Q: What surface does the binder cover? The target is a dihydrodipicolinate synthetase family protein from the Klebsiella/Raoultella group: MFTGLCAFPLTPLHQQHLDEKAFIRILSRLTDTGVDSLGILGSTGSYAYLSREQRKRVVQVAKAHVGSIPMMVGVGAIATSEVLRLVEDAQQAGADALLLPMMSYQPLSAEEIFAFYEEVCRHVSVPVCLYDNPRTTHVTLADELQGRIAALPAIGLD

The starting design is a 66-residue minibinder: GVMIMRDDSDDEADVSNENMLSFFDPDSDSSKFLQLLGDPNYAERLAKFSPSSREKVEKVREAMRQ

This is the structural model for those sequences.
């Protein structure tokens, strides 16, 4: 499903609101050039600057304009309850997979990190892709912990 | 198959918020994002993408110049 080239466009904003025409233009250029999949609301997509309602709208607009190209949607947030709301919105809008960073202001134990992924996985109906970028998430996944998380039923894309 | 998108670069330029578009190739051994604009390691990172992905990145780059 997510093989070949994945493109992660910015989410264009005009006065802090989604510029839908600019976004649709970017998406059309990407689909016309033959990228194999799209990542929406990743780091390049500036998700941290958007409200839940804005993120929901971004996913809806993207889904309406990407045709059959698989679409992965970022659902990262600091609070687990907000992650769950974003998961629901992205799935309802037609995301083909979710991109799930774990974000924290403070160090978390391996047990707390695993419990987070376990809880989120109970609420997903599409595959979940792990995102490991400590510079932007402030969380590092040790190899053993990553292996435990990868064994959860929803993690992975096969 | 578990897909993990890893980006653990310590380079400040690798996390620029001014990028318009980033690319990821899960078939690349590096497993790093490539930024269309402002990536100080553009050529090096693109070279690690698969041949077909490299070709598509260049097509996107040309299309975005318009």
């Amino acid at each position: 499903m997510f093989t070949g080239l994945c493109a992660f466009p910015l989410t264009p904003l005009h006065q802090q609101h989604l510029d839908e025409k600019a976004f649709i233009r970017i998406l059309s250029r990407l689909t016309d050039t033959g990228v194999d999949s799209l990542g929406i609301l990743g780091s390049t997509g500036s998700y941290a600057y958007l409200s839940r309602e804005q993120r929901k709208r971004v996913v809806q607009v993207a889904k309406a304009h990407v045709g059959s190209i698989p679409m992965m949607v970022g659902v990262g947030a600091i609070a687990t309850s907000e992650v769950l709301r974003l998961v629901e919105d992205a799935q309802q809008a037609g995301a083909d997979a979710l991109l799930l960073p774990m974000m924290s202001y403070q160090p978390l134990s391996a047990e707390e990190i695993f419990a987070f992924y376990e809880e989120v996985c109970r609420h997903v109906s599409v595959p979940v892709c792990l995102y490991d970028n400590p510079r932007t998430t402030h969380v590092t996944l040790a190899d053993e912990l990553q292996g435990r998380i990868a064994a959860l039923p929803a993690i992975g894309l096969d | 198959g578990v897909m993990i998108m890893r980006d653990d670069s310590d380079d400040e330029a690798d996390v620029s918020n001014e990028n318009m578009l980033s690319f990821f190739d899960p078939d690349s051994d590096s497993s790093k994002f490539l930024q269309l604009l402002g990536d100080p390691n553009y050529a090096e990172r693109l070279a690690k993408f698969s041949p077909s992905s490299r070709e598509k990145v260049e097509k996107v780059r040309e299309a975005m110049r318009q």

A: It covers largely hydrophobic strands and the loops and helices around them. One binder strand pairs with target Leu130 and Asp132, another with target Cys6 and Phe8, and the binder's second helix lies over target Leu5 and Leu30. All structures and outcomes here are computed predictions about the interface, not measurements.

Q: In the first trial, where does the binder mutation Lys56Ser stand relative to the starting design?

A: Behind it in predicted binding. From the second helix, the lysine forms a salt bridge with target Asp36, hydrogen-bonds to the backbone of Gly34 and rests against Leu5. Serine only grazes Leu5, probably lacking both the reach and the charge. The starting design remains the current lead.

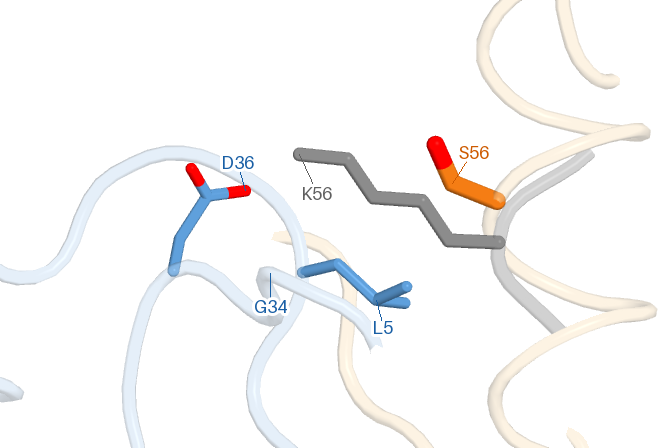
Lys56Ser near target Leu5, Gly34 and Asp36, with the old side chain gray, the new one orange and target residues blue. Here and below, any dashes link polar atoms that lie close in one sampled model; only those that persist from model to model count as bonds in the text.

Q: Does Asp27Val disrupt association with the target?

A: Yes, association is predicted to suffer. This loop aspartate only brushes target Gly4, and the valine variant has no reliable modelled placement, so the contacts cannot explain the loss.

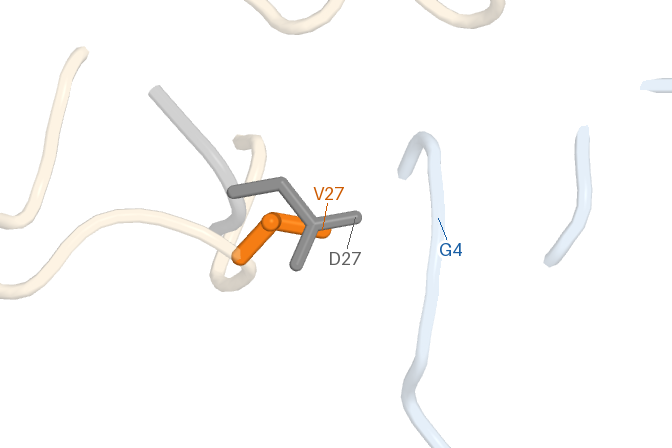
Asp27Val beside target Gly4.

Q: Does Gly1Lys+Pro26Phe+Phe33Tyr make this a weaker binder?

A: It is predicted to be stronger, in fact, and becomes the current lead. All three sit in loops. Pro26 lies against target Thr3, whereas phenylalanine also reaches Phe2 and Cys6 and makes a backbone hydrogen bond with Gly4, using an amide hydrogen that proline lacks. Tyr33 retains the contacts with target Phe8 and Tyr131, while Lys1 loses glycine's backbone bond to target Leu157. Phe26 is a plausible source of the gain, but it is not tested alone.

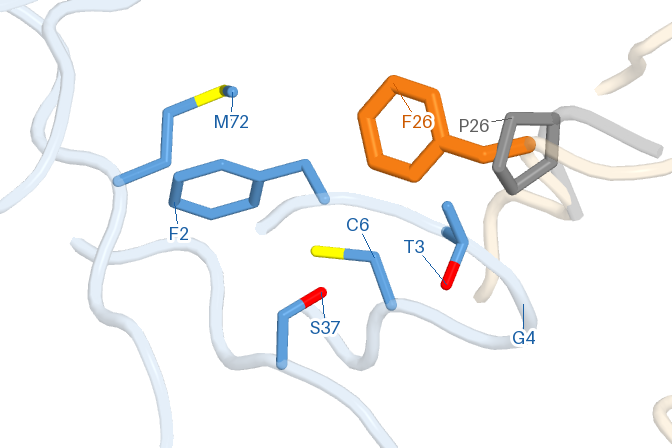
Pro26Phe among target Phe2, Thr3, Gly4 and Cys6.

Q: What happens when the binder carries Met5Ile+Ser22Pro?

A: Predicted binding stays about level, so the current lead stands. Both strand positions keep their backbone pairing. Ile5 trades target Leu99 for Cys129, while Pro22 gives up serine's hydrogen bond to target Thr44 and leans on Phe8. Gains and losses may cancel.

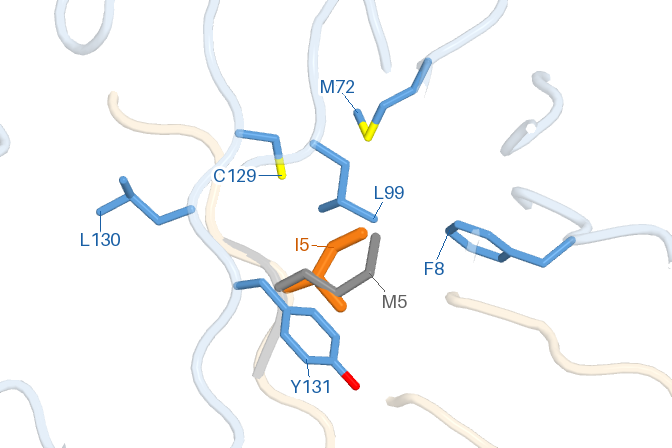
Met5Ile near target Phe8, Leu99, Cys129 and Tyr131.

Q: Assume Phe49Arg+Val57Ala is introduced. Is binding predicted to drop?

A: Yes, sharply. Binder Phe49, in a loop, and Val57, in the second helix, both nestle against target Leu5. The variant cannot be placed with confidence, so its contacts are unknown. Adding charge and removing bulk plausibly spoils this hydrophobic cluster, though either mutation could be responsible.

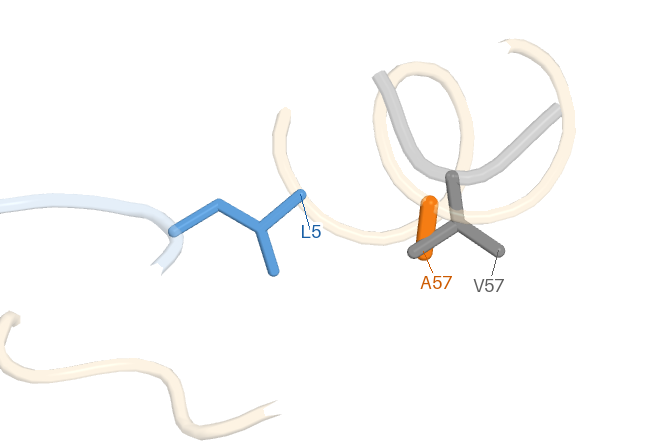
Val57Ala beside target Leu5.

Q: Where does Ser22Leu stand relative to the current lead?

A: About level in predicted binding, and it is not adopted. Leucine loses the hydrogen bond to target Thr44 but preserves the backbone pairing with Phe8, suggesting that the serine hydroxyl is dispensable.

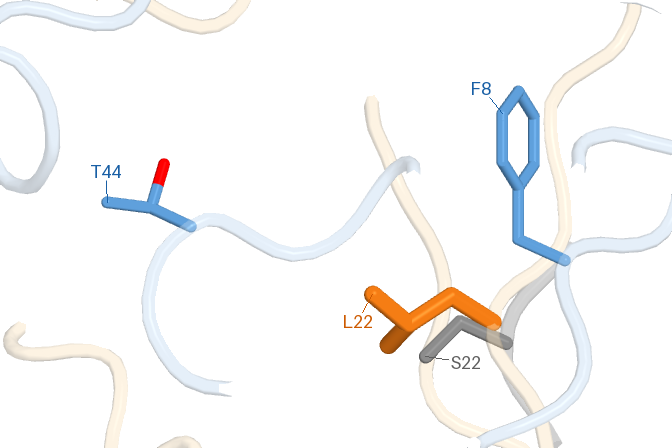
Ser22Leu near target Phe8 and Thr44.

Q: Does Lys1Gln+Phe26Tyr+Ala63Gly disrupt association?

A: Yes, it is predicted to. Gln1 gains a backbone bond with target Ile155 and touches Asp158, Tyr26 keeps phenylalanine's contacts, and the backbone of Gly63 bonds to target Arg29. These contacts do not account for the decline. Glycine might loosen the second helix, or the added hydroxyl might suit its surroundings poorly.

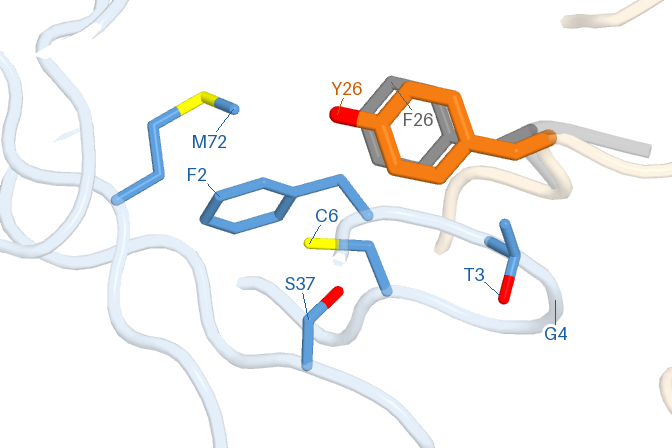
Phe26Tyr among target Phe2, Thr3, Gly4 and Cys6.

Q: Does Asp11Glu weaken the binder?

A: No, it is predicted to strengthen it, and the variant becomes the current lead. Either acid in this loop makes only glancing contact with target Arg135, so there is no clear local explanation. Elsewhere, binder Asp7 gains a hydrogen bond to target Tyr131, and binder Phe26 reaches target Met72 and Cys129, so the benefit may be indirect.

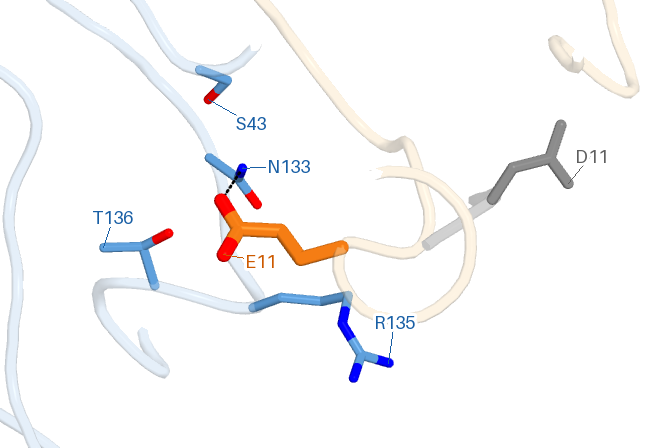
Asp11Glu near target Asn133 and Arg135, with the old binder laid onto the new pose.

Q: What happens with Glu12Asp+Val60Leu+Ala63Gln?

A: Predicted binding hardly moves, and the current lead stays. Neither acid at loop position 12 holds a lasting contact here. On the second helix, Leu60 extends valine's contact with target Thr33 to Arg29 and Leu30, and Gln63 hydrogen-bonds to Arg29. The extra contacts bring no net advantage in this combination.

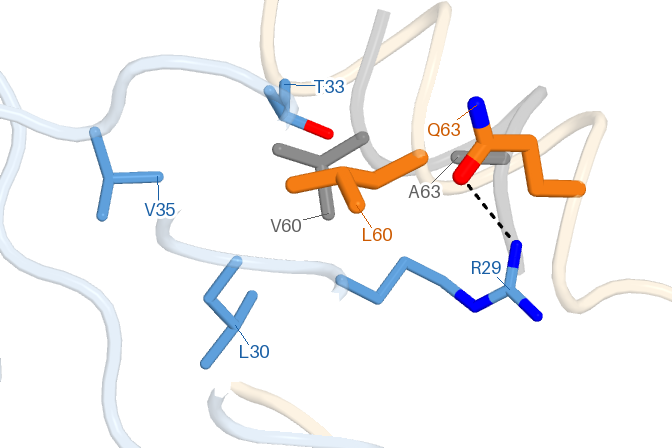
Val60Leu and Ala63Gln facing target Arg29, Leu30 and Thr33.

Q: Suppose the next trial introduces Lys1His+Lys59Arg. Is binding predicted to drop?

A: Yes, it is. His1 rests on target Asp158 instead of skimming Ile155 through Leu157, while Arg59, in the second helix, reproduces lysine's contacts with target Thr33. Farther away, binder Tyr33 loses target Phe8 and its bond to the Thr44 backbone. Those losses may matter, but cannot be assigned to either mutation.

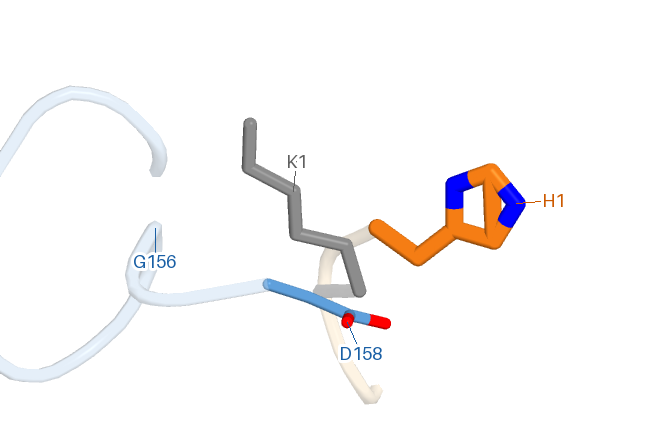
Lys1His near target Gly156 and Asp158.

Q: How does Leu21Pro+Ser22Leu+Ser53Glu compare with the current lead?

A: It falls far behind in predicted binding. Leu21's contacts with target Pro9 and Leu30 disappear, and the second strand slips: Pro21 takes over the pairing with target Phe8, and Leu22 moves to Leu5 and Ala7. Glu53, in the second helix, also loses serine's contact with target Leu5. Since Ser22Leu alone is tolerated, suspicion falls on proline distorting the strand, on the charge near Leu5, or on the combination.

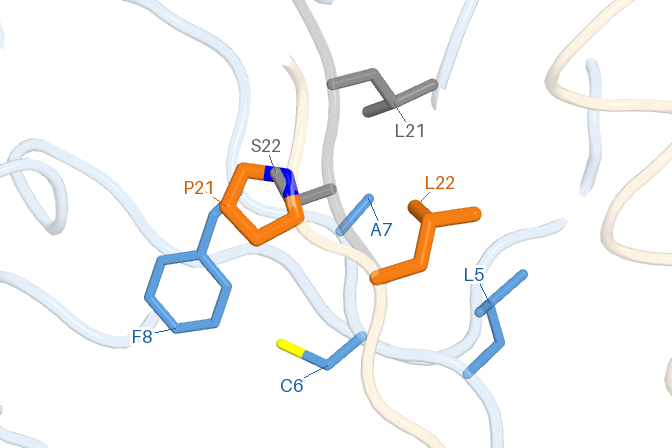
Leu21Pro and Ser22Leu along target Leu5 through Phe8, with the old binder laid onto the new pose.

Q: Does Ser22Tyr+Phe26Tyr disrupt association?

A: Yes, according to the prediction. Tyr22 keeps the pairing with target Phe8 and leans on it, but loses the bond to Thr44. Tyr26 stays against target Phe2 and Thr3 while losing Cys6, Met72 and Cys129. A hydroxyl may be unwelcome in that nonpolar pocket, although both trials with Tyr26 include other mutations.

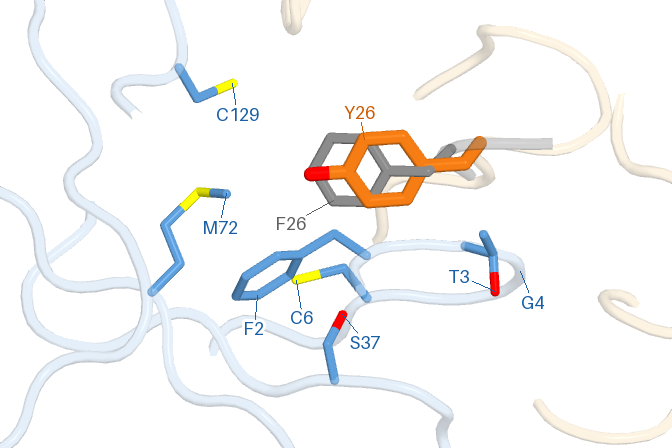
Phe26Tyr near target Phe2, Cys6, Met72 and Cys129.

Q: Does Val2Thr+Met5Ile make for a weaker binder?

A: No, a stronger one is predicted, and it becomes the current lead. In the opening loop, Thr2 exchanges valine's contact with target Ala150 for a backbone bond with Leu157, and neighbouring binder Lys1 now bonds to the backbone of target Ile155. Ile5 leaves target Phe8 and Leu99 for Cys129, keeping Tyr131 and the strand pairing. A better anchored chain end may help, as may isoleucine's preference for strands, but neither mutation is tested alone.

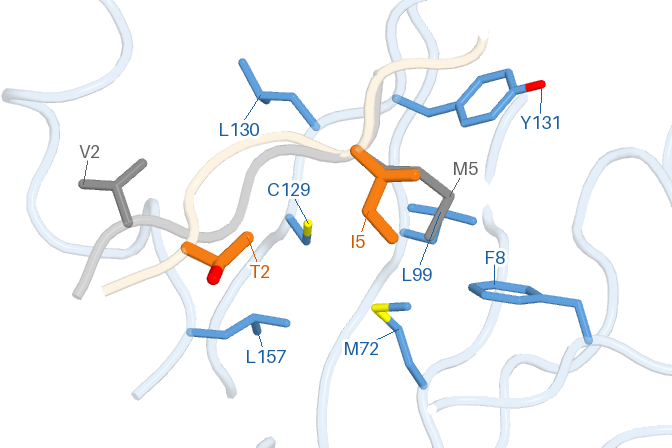
Met5Ile and Val2Thr near target Cys129, Tyr131 and Leu157.

Q: What happens when the binder carries Phe24Met?

A: Binding is expected to deteriorate. Both residues pair through the backbone with target Cys6, yet binder Lys1 and Thr2 lose their bonds to target Ile155 and Leu157. The rigid ring may support the binder's shape better than flexible methionine, though the local contacts do not show this.

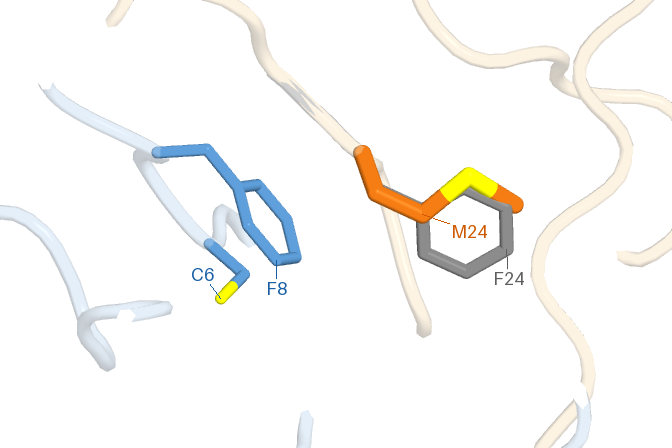
Phe24Met near target Cys6 and Phe8.

Q: Assume Asp7Leu is introduced. Is binding predicted to drop?

A: Yes, steeply. From the first strand, aspartate hydrogen-bonds to target Tyr131 and Asn133. Leucine still touches both and pairs with target Asp132, but its side chain cannot accept hydrogen bonds. The two are similar in size, which suggests that this site needs the polar group.

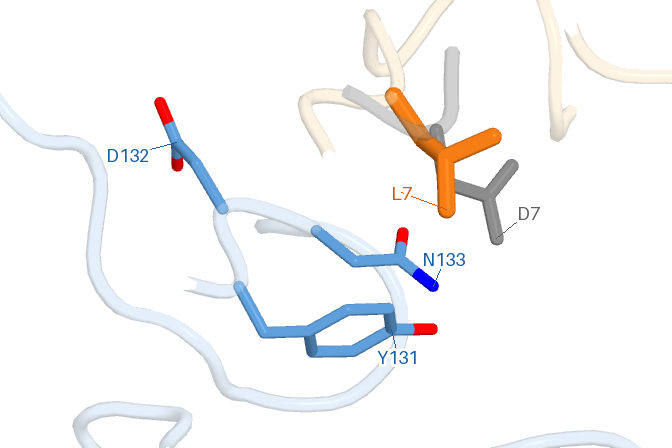
Asp7Leu beside target Tyr131, Asp132 and Asn133.

Q: Where does Lys1Leu+Phe49Met stand relative to the current lead?

A: Behind it in predicted binding. Leu1 loses lysine's hydrogen bond to the backbone of target Ile155, and binder Thr2 lets go of target Leu157. Met49 still meets target Leu5. The loosened chain end may be responsible, but losing the ring at position 49 could also contribute.

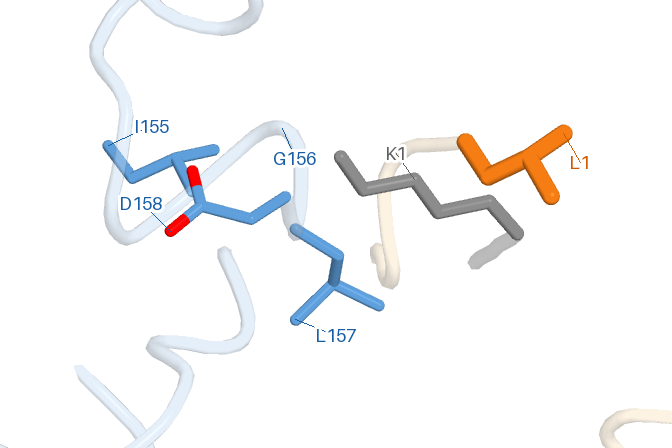
Lys1Leu near target Ile155, Gly156 and Leu157.

Q: Which design is best overall?

A: The one carrying Gly1Lys+Val2Thr+Met5Ile+Asp11Glu+Pro26Phe+Phe33Tyr. It has a confidently modelled interface and is predicted to bind far better than the starting design.

Its sequence is: KTMIIRDDSDEEADVSNENMLSFFDFDSDSSKYLQLLGDPNYAERLAKFSPSSREKVEKVREAMRQ

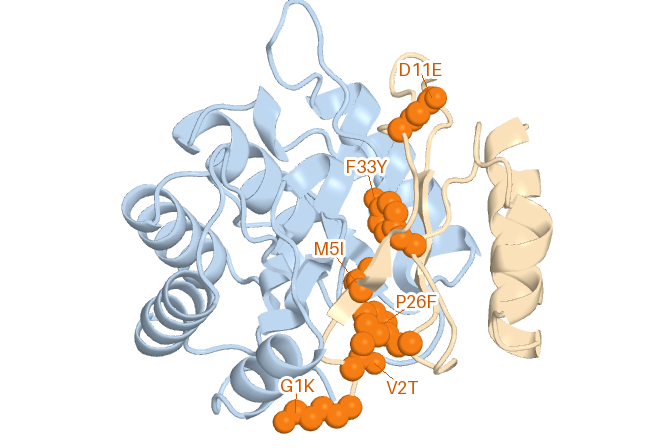
The whole final complex, with the target pale blue, the binder pale orange and side chains that differ from the start as orange spheres.

Q: What does this target want from a binder?

A: The predictions favor two paired strands, with binder positions 3, 5 and 7 along target Leu130 through Asp132, and positions 22 and 24 along target Phe8 and Cys6. Single mutations support hydrogen-bonding Asp7 by target Tyr131 and Asn133, and long, positive Lys56 by target Asp36. They also favor Glu11, Phe24 and Asp27, for less obvious reasons.

Combined mutations suggest phenylalanine at binder position 26, hydrophobic Leu21, Phe49 and Val57, and Lys1 and Thr2 to hold the target's final loop. Position 22 tolerates leucine, and larger residues at 60 and 63 show no clear benefit. The predictions argue against a nonpolar residue at 7 or a short one at 56 and, more tentatively, against proline at 21, tyrosine at 26 or new charges beside target Leu5.